User: A lone tyrosine sits among the strands of this site on the LytTr DNA-binding domain-containing protein from Chitinophaga. The binder is a nanobody, numbered sequentially along its chain.

Target: MKEGILIFTKNGIHEVVFYEEIIYITVQKHYILLKLTDGRSLPAKYSLKQIEKQLPPNIFFRTHRNYIVSLRCIKSVGADTIIVKGGDEILLTQEIRKSFFNLFTVIGSGENEGARDGISPPRDRISPPRALSSKPPQNPS

Starting nanobody: DVQLVESGGGLVQPGGSLRLSCAASESGNGKYIMAWYRQGPGEQRELVAVIDDDGDPFYADSVKGRFTISRDNAKNMVYLLMSNLRPEDTAVYYCNRNDGGPWGQGTQVTVSS

This is the structural model for those sequences.
């Protein structure tokens, strides 16, 4: 089982990023950007499609054409977004929403009409806050 | 032992320009990938630009076309030329080796509307 990502550099000082350090991965043109728990963002020349195939699917999940999230860094799930450690909002498409919920034990399903529930997942049927912070660090491409 | 010191910030009107400087305390900084970050009021620190050891730049979409990162390895300097500044560019700007090292004090840029 792999421990993380090794990014080769031209200067011979290669970068090691362990999976637990990654909050999410996004894309900007020809680069992926690794958003890390210590506040860094690491660009690497690679595609989101390629890295998705190499990442462990029990830890990382593609939520949008422009985002892969670490399941371990999720704080809450709203209508169209996921709020992660650090407060960033990650897009979650409606098409993928059901598959995403299947990764969790669900309590108080919001899928049932008329059901009053305990709370599950977060009580986010209220519209996402308009100002948690700006959208992810840059506009998706 | 290496210290990075940011300078060149200030108050500027929208549409104006500033050049930030990052001075390294030791020679040899040219072999490292260098980055500029910024942190606005109440926001998380975000990546602005990266320059690799070959001088090839990367820019965040929010600043592409307006900011230019460069380096002068002989002087152990990294620069960020900021043009066409907007109020949303208001932040403390930091340079870093992007290697997990400590952050400096940064330099304040304020763009008043």
């Amino acid at each position: 089982m792999k421990e993380g990502i090794l990014i080769f550099t031209k200067n011979g000082i290669h970068e090691v990023v362990f999976y637990e350090e990654i909050i999410y991965i996004t894309v900007q043109k020809h680069y992926i950007l690794l958003k890390l728990t210590d506040g860094r963002s690491l660009p690497a020349k690679y595609s989101l499609k390629q890295i998705e195939k190499q990442l462990p699917p029990n830890i990382f999940f593609r939520t949008h054409r422009n985002y892969i999230v670490s399941l371990r860094c999720i704080k809450s799930v709203g209508a169209d977004t996921i709020i992660v450690k650090g407060g960033d909002e990650i897009l979650l498409t409606q098409e993928i929403r059901k598959s995403f919920f299947n990764l969790f034990t669900v309590i108080g399903s919001g899928e049932n009409e008329g059901a009053r529930d305990g709370i599950s997942p977060p009580r986010d049927r209220i519209s996402p806050p308009r100002a948690l912070s700006s959208k992810p660090p840059q506009n998706p491409s | 032992d290496v210290q990075l010191v940011e300078s060149g910030g200030g108050l500027v009107q929208p549409g104006g320009s500033l050049r930030l400087s990052c001075a390294a305390s030791e020679s040899g900084n040219g072999k490292y990938i260098m980055a500029w970050y910024r942190q606005g009021p109440g926001e998380q620190r975000e990546l602005v630009a990266v320059i690799d050891d070959d001088g090839d730049p990367f820019y965040a979409d929010s600043v592409k076309g307006r900011f230019t990162i460069s380096r002068d390895n002989a002087k152990n300097m990294v620069y960020l030329l900021m043009s066409n500044l907007r109020p949303e560019d208001t932040a403390v700007y930091y340079c870093n080796r992007n290697d997990g090292g400590p952050w400096g004090q940064g330099t304040q840029v304020t763009v008043s509307s």

How are substitutions in the nanobody judged?

Expert: Each trial is compared with the running best. All structures and binding effects are computational predictions, with no experimental measurements behind them.

User: In CDR2, Asp54 forms a salt bridge with target Lys10. What does p.Asp54Glu do?

Expert: Predicted affinity is essentially unchanged, so the starting design stays. The longer glutamate pairs with target Lys10 and Lys45, but contacts lost elsewhere may offset that gain.

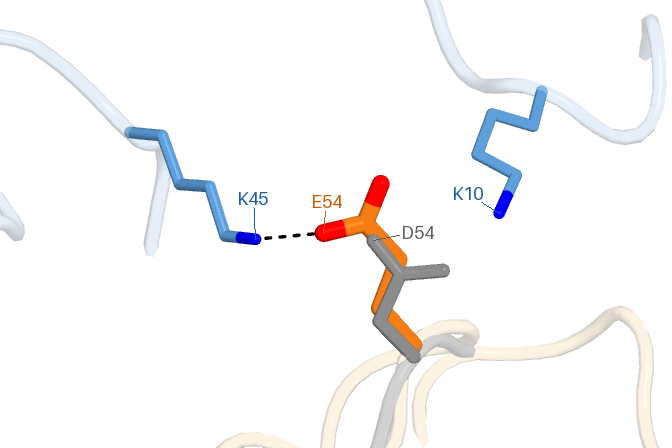
p.Asp54Glu near target Lys10 and Lys45, with the old binder laid onto the new pose, the old side chain gray, the new orange and target residues blue. Dashes in these pictures mark polar contacts in a single prediction; the text follows the consensus of the predictions, so the two can differ.

User: Phe58 in CDR2 rests against target Gln28, Tyr31, Leu33 and Pro43. What about p.Phe58Trp?

Expert: The modelled interface deteriorates. No reliable pose emerges, though the larger ring may fit this patch poorly.

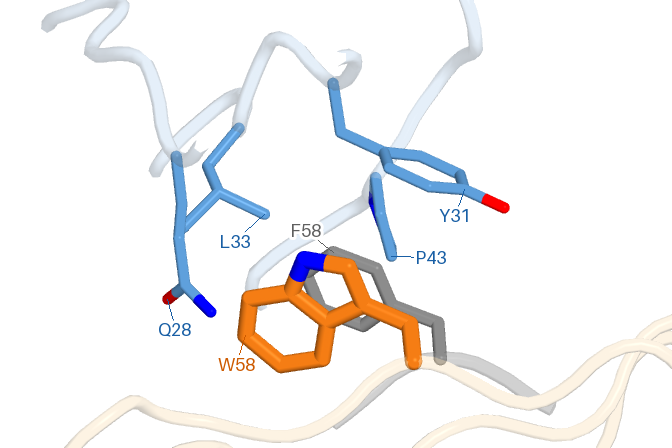
p.Phe58Trp with target Gln28, Tyr31, Leu33 and Pro43.

User: Asn98 in CDR3 hydrogen-bonds to the backbone of target Ser41 and, through its own backbone, to target Arg40. How does p.Asn98Met fare?

Expert: It comes out behind in the prediction. Its placement is uncertain, but a long nonpolar side chain may be unsuited to these polar partners.

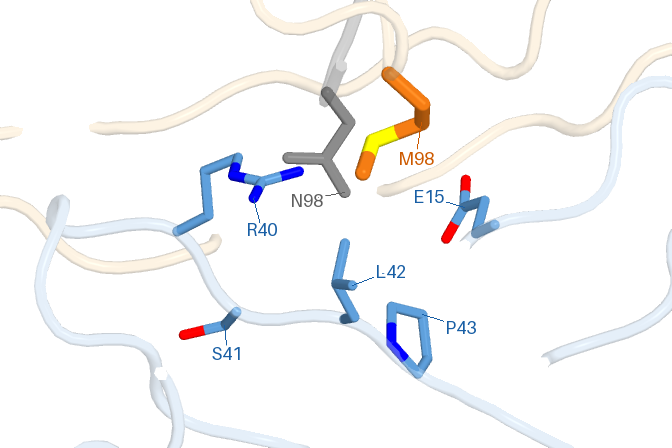
p.Asn98Met laid onto the earlier pose, near target Glu15, Arg40 and Ser41.

User: And p.Asn98Gln, at the same spot?

Expert: The predicted effect is negative, again without a dependable pose. Glutamine keeps the amide, so its extra length is the likely problem.

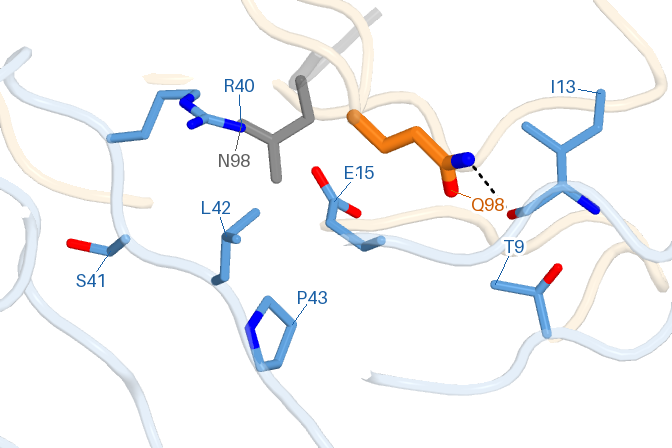
p.Asn98Gln among target Glu15, Arg40, Ser41 and Leu42.

User: Beside Phe58 and its patch around target Tyr31, the binder's Tyr59 backbone bonds to target Gln28. What happens with p.Phe58Thr + p.Tyr59Val?

Expert: Predicted affinity decreases sharply, and the binder cannot be placed with confidence. Lost aromatic packing is plausible, but neither substitution can be blamed alone.

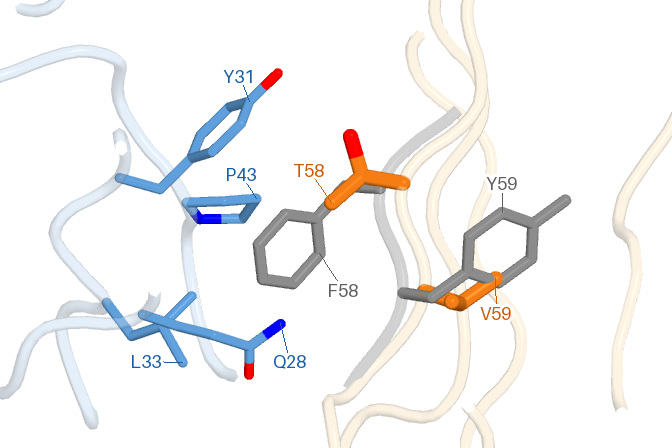
p.Phe58Thr + p.Tyr59Val laid onto the earlier pose, with target Gln28, Tyr31, Leu33 and Pro43.

User: In CDR3, Asp99 grazes target Arg40, while Gly101 has no lasting contact. What about p.Asp99Gln + p.Gly101Ser?

Expert: The modelled interface improves, making this the running best. Gln99 brushes target Ile13, Glu15 and Arg40, and Ser101 finds no stable partner. Binder Asn98 now leans on target Glu15, and binder Trp103 on target Arg40. Removing a negative charge near that glutamate may help, although the substitutions are not tested separately.

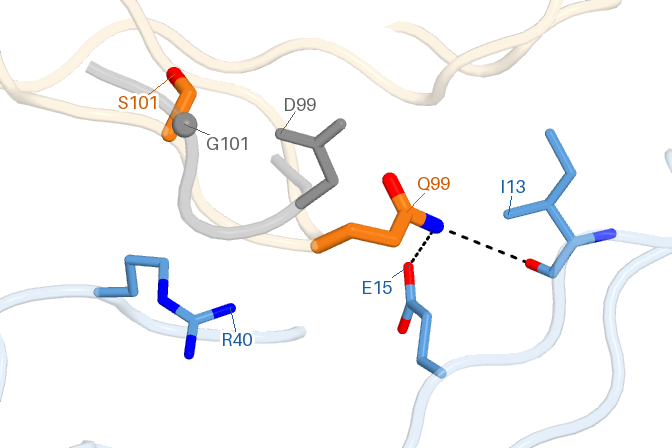
p.Asp99Gln + p.Gly101Ser with target Ile13, Glu15 and Arg40.

User: Binder Asn98 now hydrogen-bonds to target Glu15 and lies against it and target Leu42. What does p.Asn98His do?

Expert: Predicted affinity decreases. Histidine contacts target Glu15, Leu42 and Pro43 but loses the glutamate hydrogen bond, and binder Trp103 loses its packing on target Arg40. The ring may be too bulky.

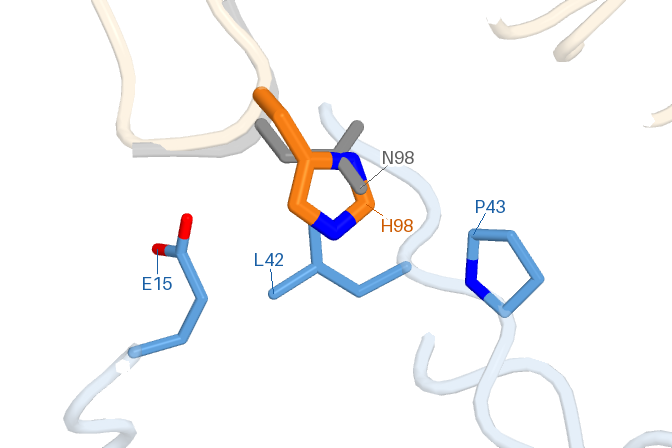
p.Asn98His beside target Glu15, Leu42 and Pro43.

User: And p.Asn98Ser, starting from those same contacts?

Expert: Serine comes out behind in the prediction. It keeps the bond to target Glu15 but loses target Leu42, and the pose shifts. Asparagine's size therefore seems to matter alongside its polarity.

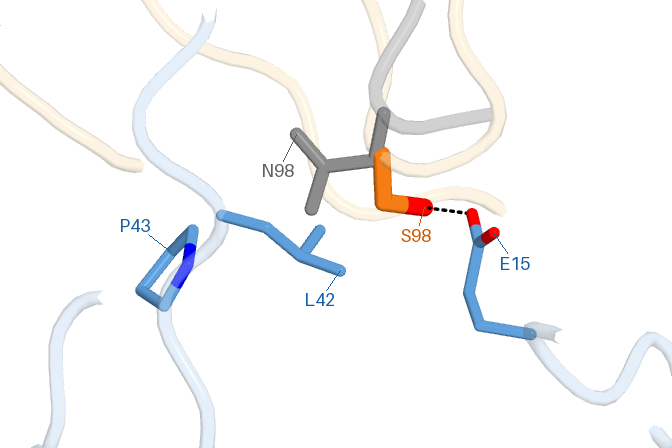
p.Asn98Ser beside target Glu15, Leu42 and Pro43.

User: Asp52 in CDR2 has no consistent target contact. How about p.Asp52Phe?

Expert: Predicted affinity increases greatly, and the substitution is carried forward. Phe52 settles against target Tyr31 and Pro43, while binder Asp53 gains hydrogen bonds to the target backbone at Lys10 and Asn11. The ring probably covers nonpolar surface that aspartate leaves unused.

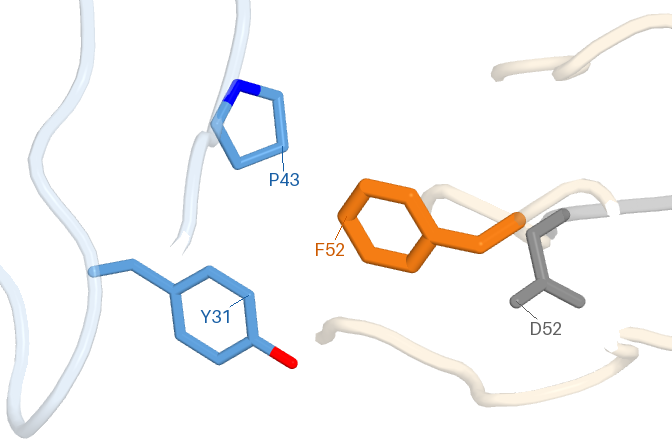
p.Asp52Phe with target Tyr31 and Pro43.

User: Arg97 in CDR3 only skims target Arg40. What follows from p.Arg97Lys?

Expert: The predicted effect is strongly negative. Lysine keeps both the charge and the glancing contact, and neighboring binder residues gain contacts with target Glu15, so the contacts do not explain the loss.

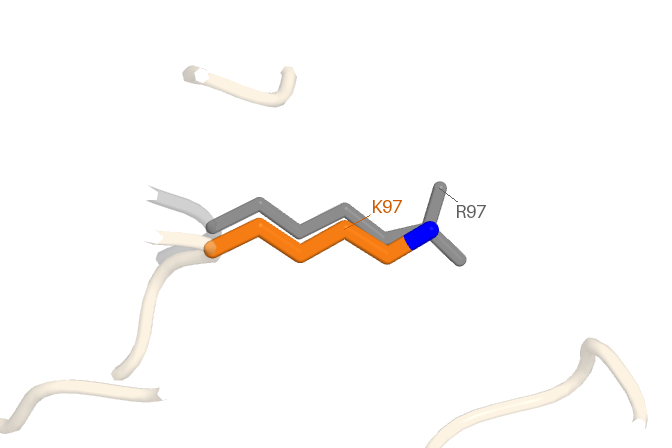
p.Arg97Lys, with no target residue close enough to draw.

User: What does p.Phe58Leu do where the binder's ring meets target Gln28, Tyr31, Leu33 and Pro43?

Expert: The modelled interface deteriorates markedly. In a shifted pose, leucine touches target Gln28, Lys29 and Tyr31 but misses Leu33 and Pro43. Spanning this patch seems to take phenylalanine's shape as well as its hydrophobicity.

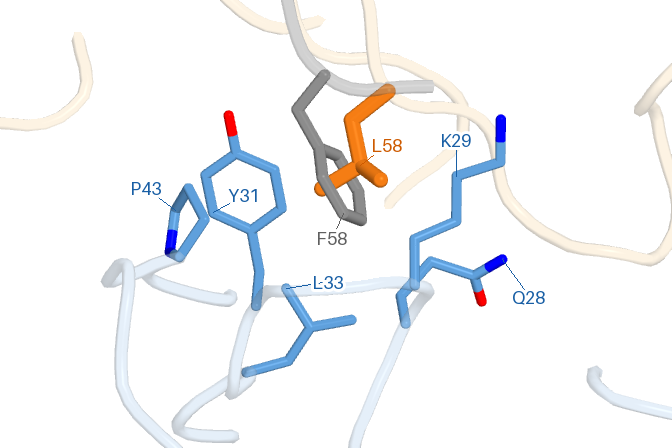
p.Phe58Leu with target Gln28, Lys29, Tyr31, Leu33 and Pro43.

User: Returning to binder Arg97 and its faint contact with target Arg40, what about p.Arg97Pro?

Expert: It comes out behind in the prediction. Proline makes the same faint contact, leaving the result unexplained. Given the lysine result, arginine may support the loop's own shape.

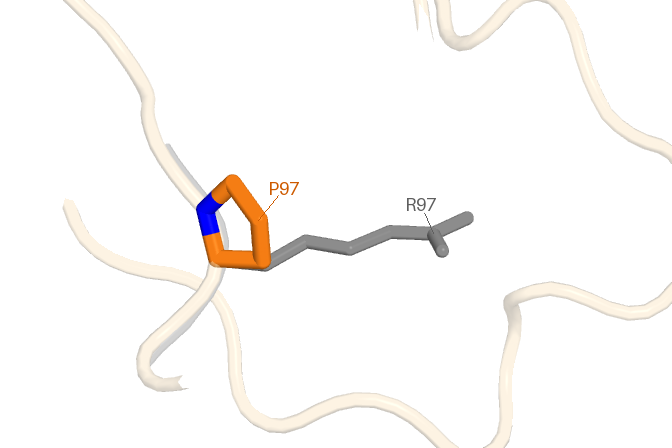
p.Arg97Pro, with no target residue near enough to show.

User: Gly100 in CDR3 also grazes target Arg40. How does p.Gly100Trp fare?

Expert: Predicted affinity decreases steeply. Tryptophan still only grazes that arginine, and binder Asn98 loses its backbone bond to it. The loop may need glycine's flexibility or small size.

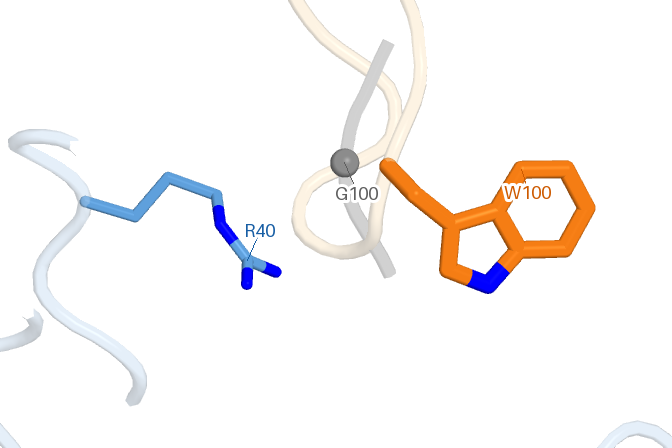
p.Gly100Trp near target Arg40.

User: In CDR2, Val50 sits against target Pro43, and Pro57 brushes target Tyr31. What about p.Val50Ile + p.Pro57Arg?

Expert: The pair comes out far behind in the prediction. Ile50 keeps valine's contact, while Arg57 has no steady partner. Binder Phe58 loses target Pro43, and binder Tyr59 its bond to target Gln28. Either substitution could be disturbing how CDR2 lies on the strands.

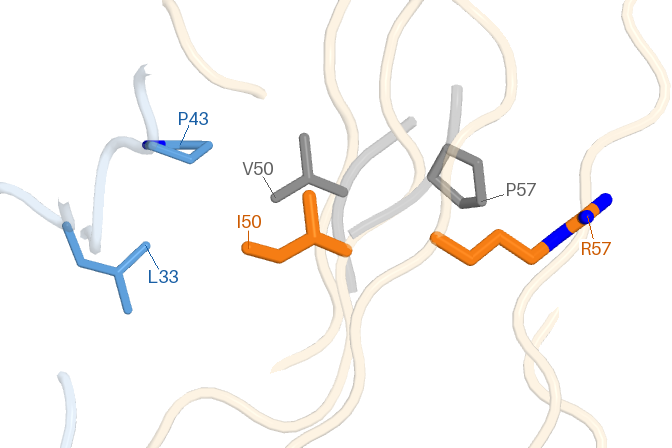
p.Val50Ile + p.Pro57Arg with target Leu33 and Pro43.

User: In CDR1, Tyr32 rests on target Ile13, and Ile33 lightly touches target Thr9 and Glu15. What does p.Tyr32Asp + p.Ile33Leu do?

Expert: The modelled interface deteriorates severely. The aspartate scarcely reaches target Ile13, and the leucine only brushes target Thr9. Replacing a ring with a charge beside isoleucine may be costly, but this trial does not isolate that change.

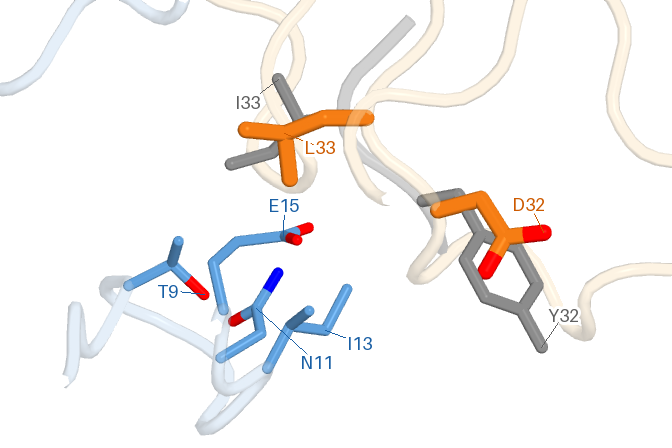
p.Tyr32Asp + p.Ile33Leu with target Thr9, Asn11, Ile13 and Glu15.

User: And p.Tyr32Ser + p.Phe58Ile, changing the rings that meet target Ile13 and the target Tyr31 patch?

Expert: The predicted effect is large and negative. The pose shifts, Ser32 merely skims target Asn11 and Ile13, and Ile58 retains only target Tyr31. Reduced packing at either position could be responsible.

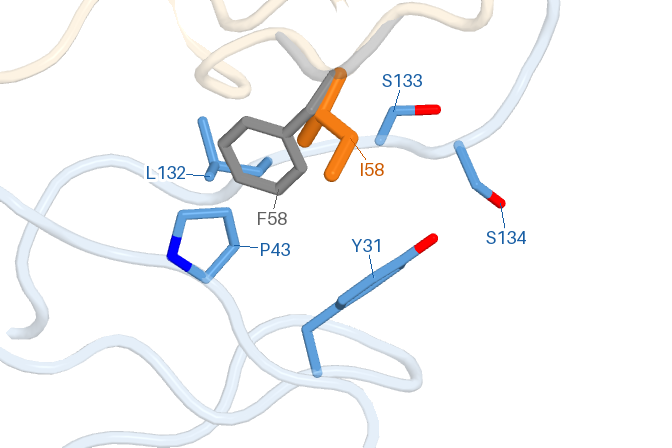
p.Phe58Ile near target Tyr31 and Pro43, with the old binder laid onto the new pose.

User: What about p.Ile33Pro alone, where the isoleucine just reaches target Thr9 and Glu15?

Expert: It comes out ahead in the prediction and becomes the running best. Pro33 nestles against target Thr9. Binder Asn98 bonds to target Glu15, and binder Gln99 to the backbone of target Ile13, although binder Lys31 and Gln99 lose backbone bonds to target Asn11 and Arg40, respectively. Proline may hold CDR1 in a shape that also accommodates CDR3.

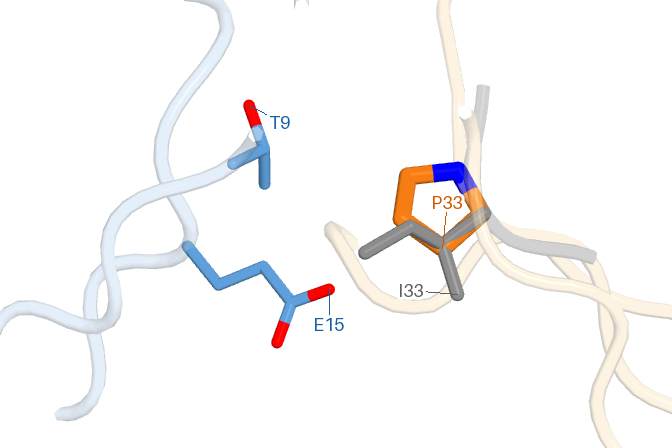
p.Ile33Pro with target Thr9 and Glu15.

User: Which design is best overall?

Expert: The one carrying p.Ile33Pro + p.Asp52Phe + p.Asp99Gln + p.Gly101Ser. It comes out far ahead of the start in the prediction, with a confidently modelled interface.

Final nanobody: DVQLVESGGGLVQPGGSLRLSCAASESGNGKYPMAWYRQGPGEQRELVAVIFDDGDPFYADSVKGRFTISRDNAKNMVYLLMSNLRPEDTAVYYCNRNQGSPWGQGTQVTVSS

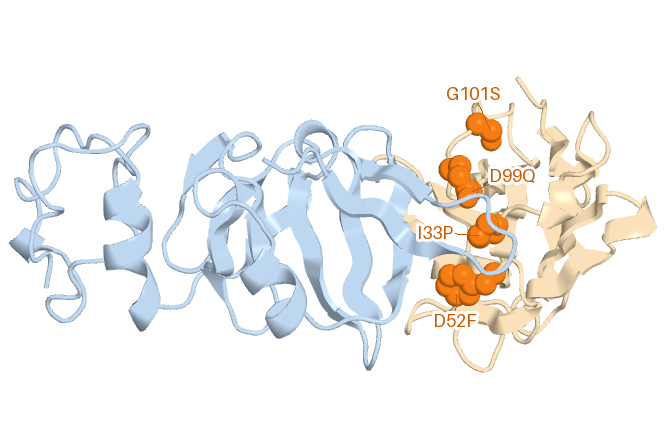
The final complex, with the target pale blue, the binder pale orange and side chains that differ from the start as orange spheres.

User: What does this target want from a binder?

Expert: The predictions favor phenylalanines at binder positions 52 and 58, covering the surface around target Tyr31 and Pro43. They favor proline at 33 against target Thr9, and asparagine's compact amide at 98 beside target Glu15 and Leu42. Binder Gln99 and Ser101 are supported as a pair, and the case for keeping Tyr32 against target Ile13 also rests on paired substitutions. Framework residues Tyr37, Gln44, Arg45, Leu47, Asp61 and Trp103 add contacts, though their preferences are untested.

The predictions argue against larger or nonaromatic replacements at binder position 58, resizing Asn98, replacing Arg97, adding bulk at Gly100, and combining Ile50 with Arg57.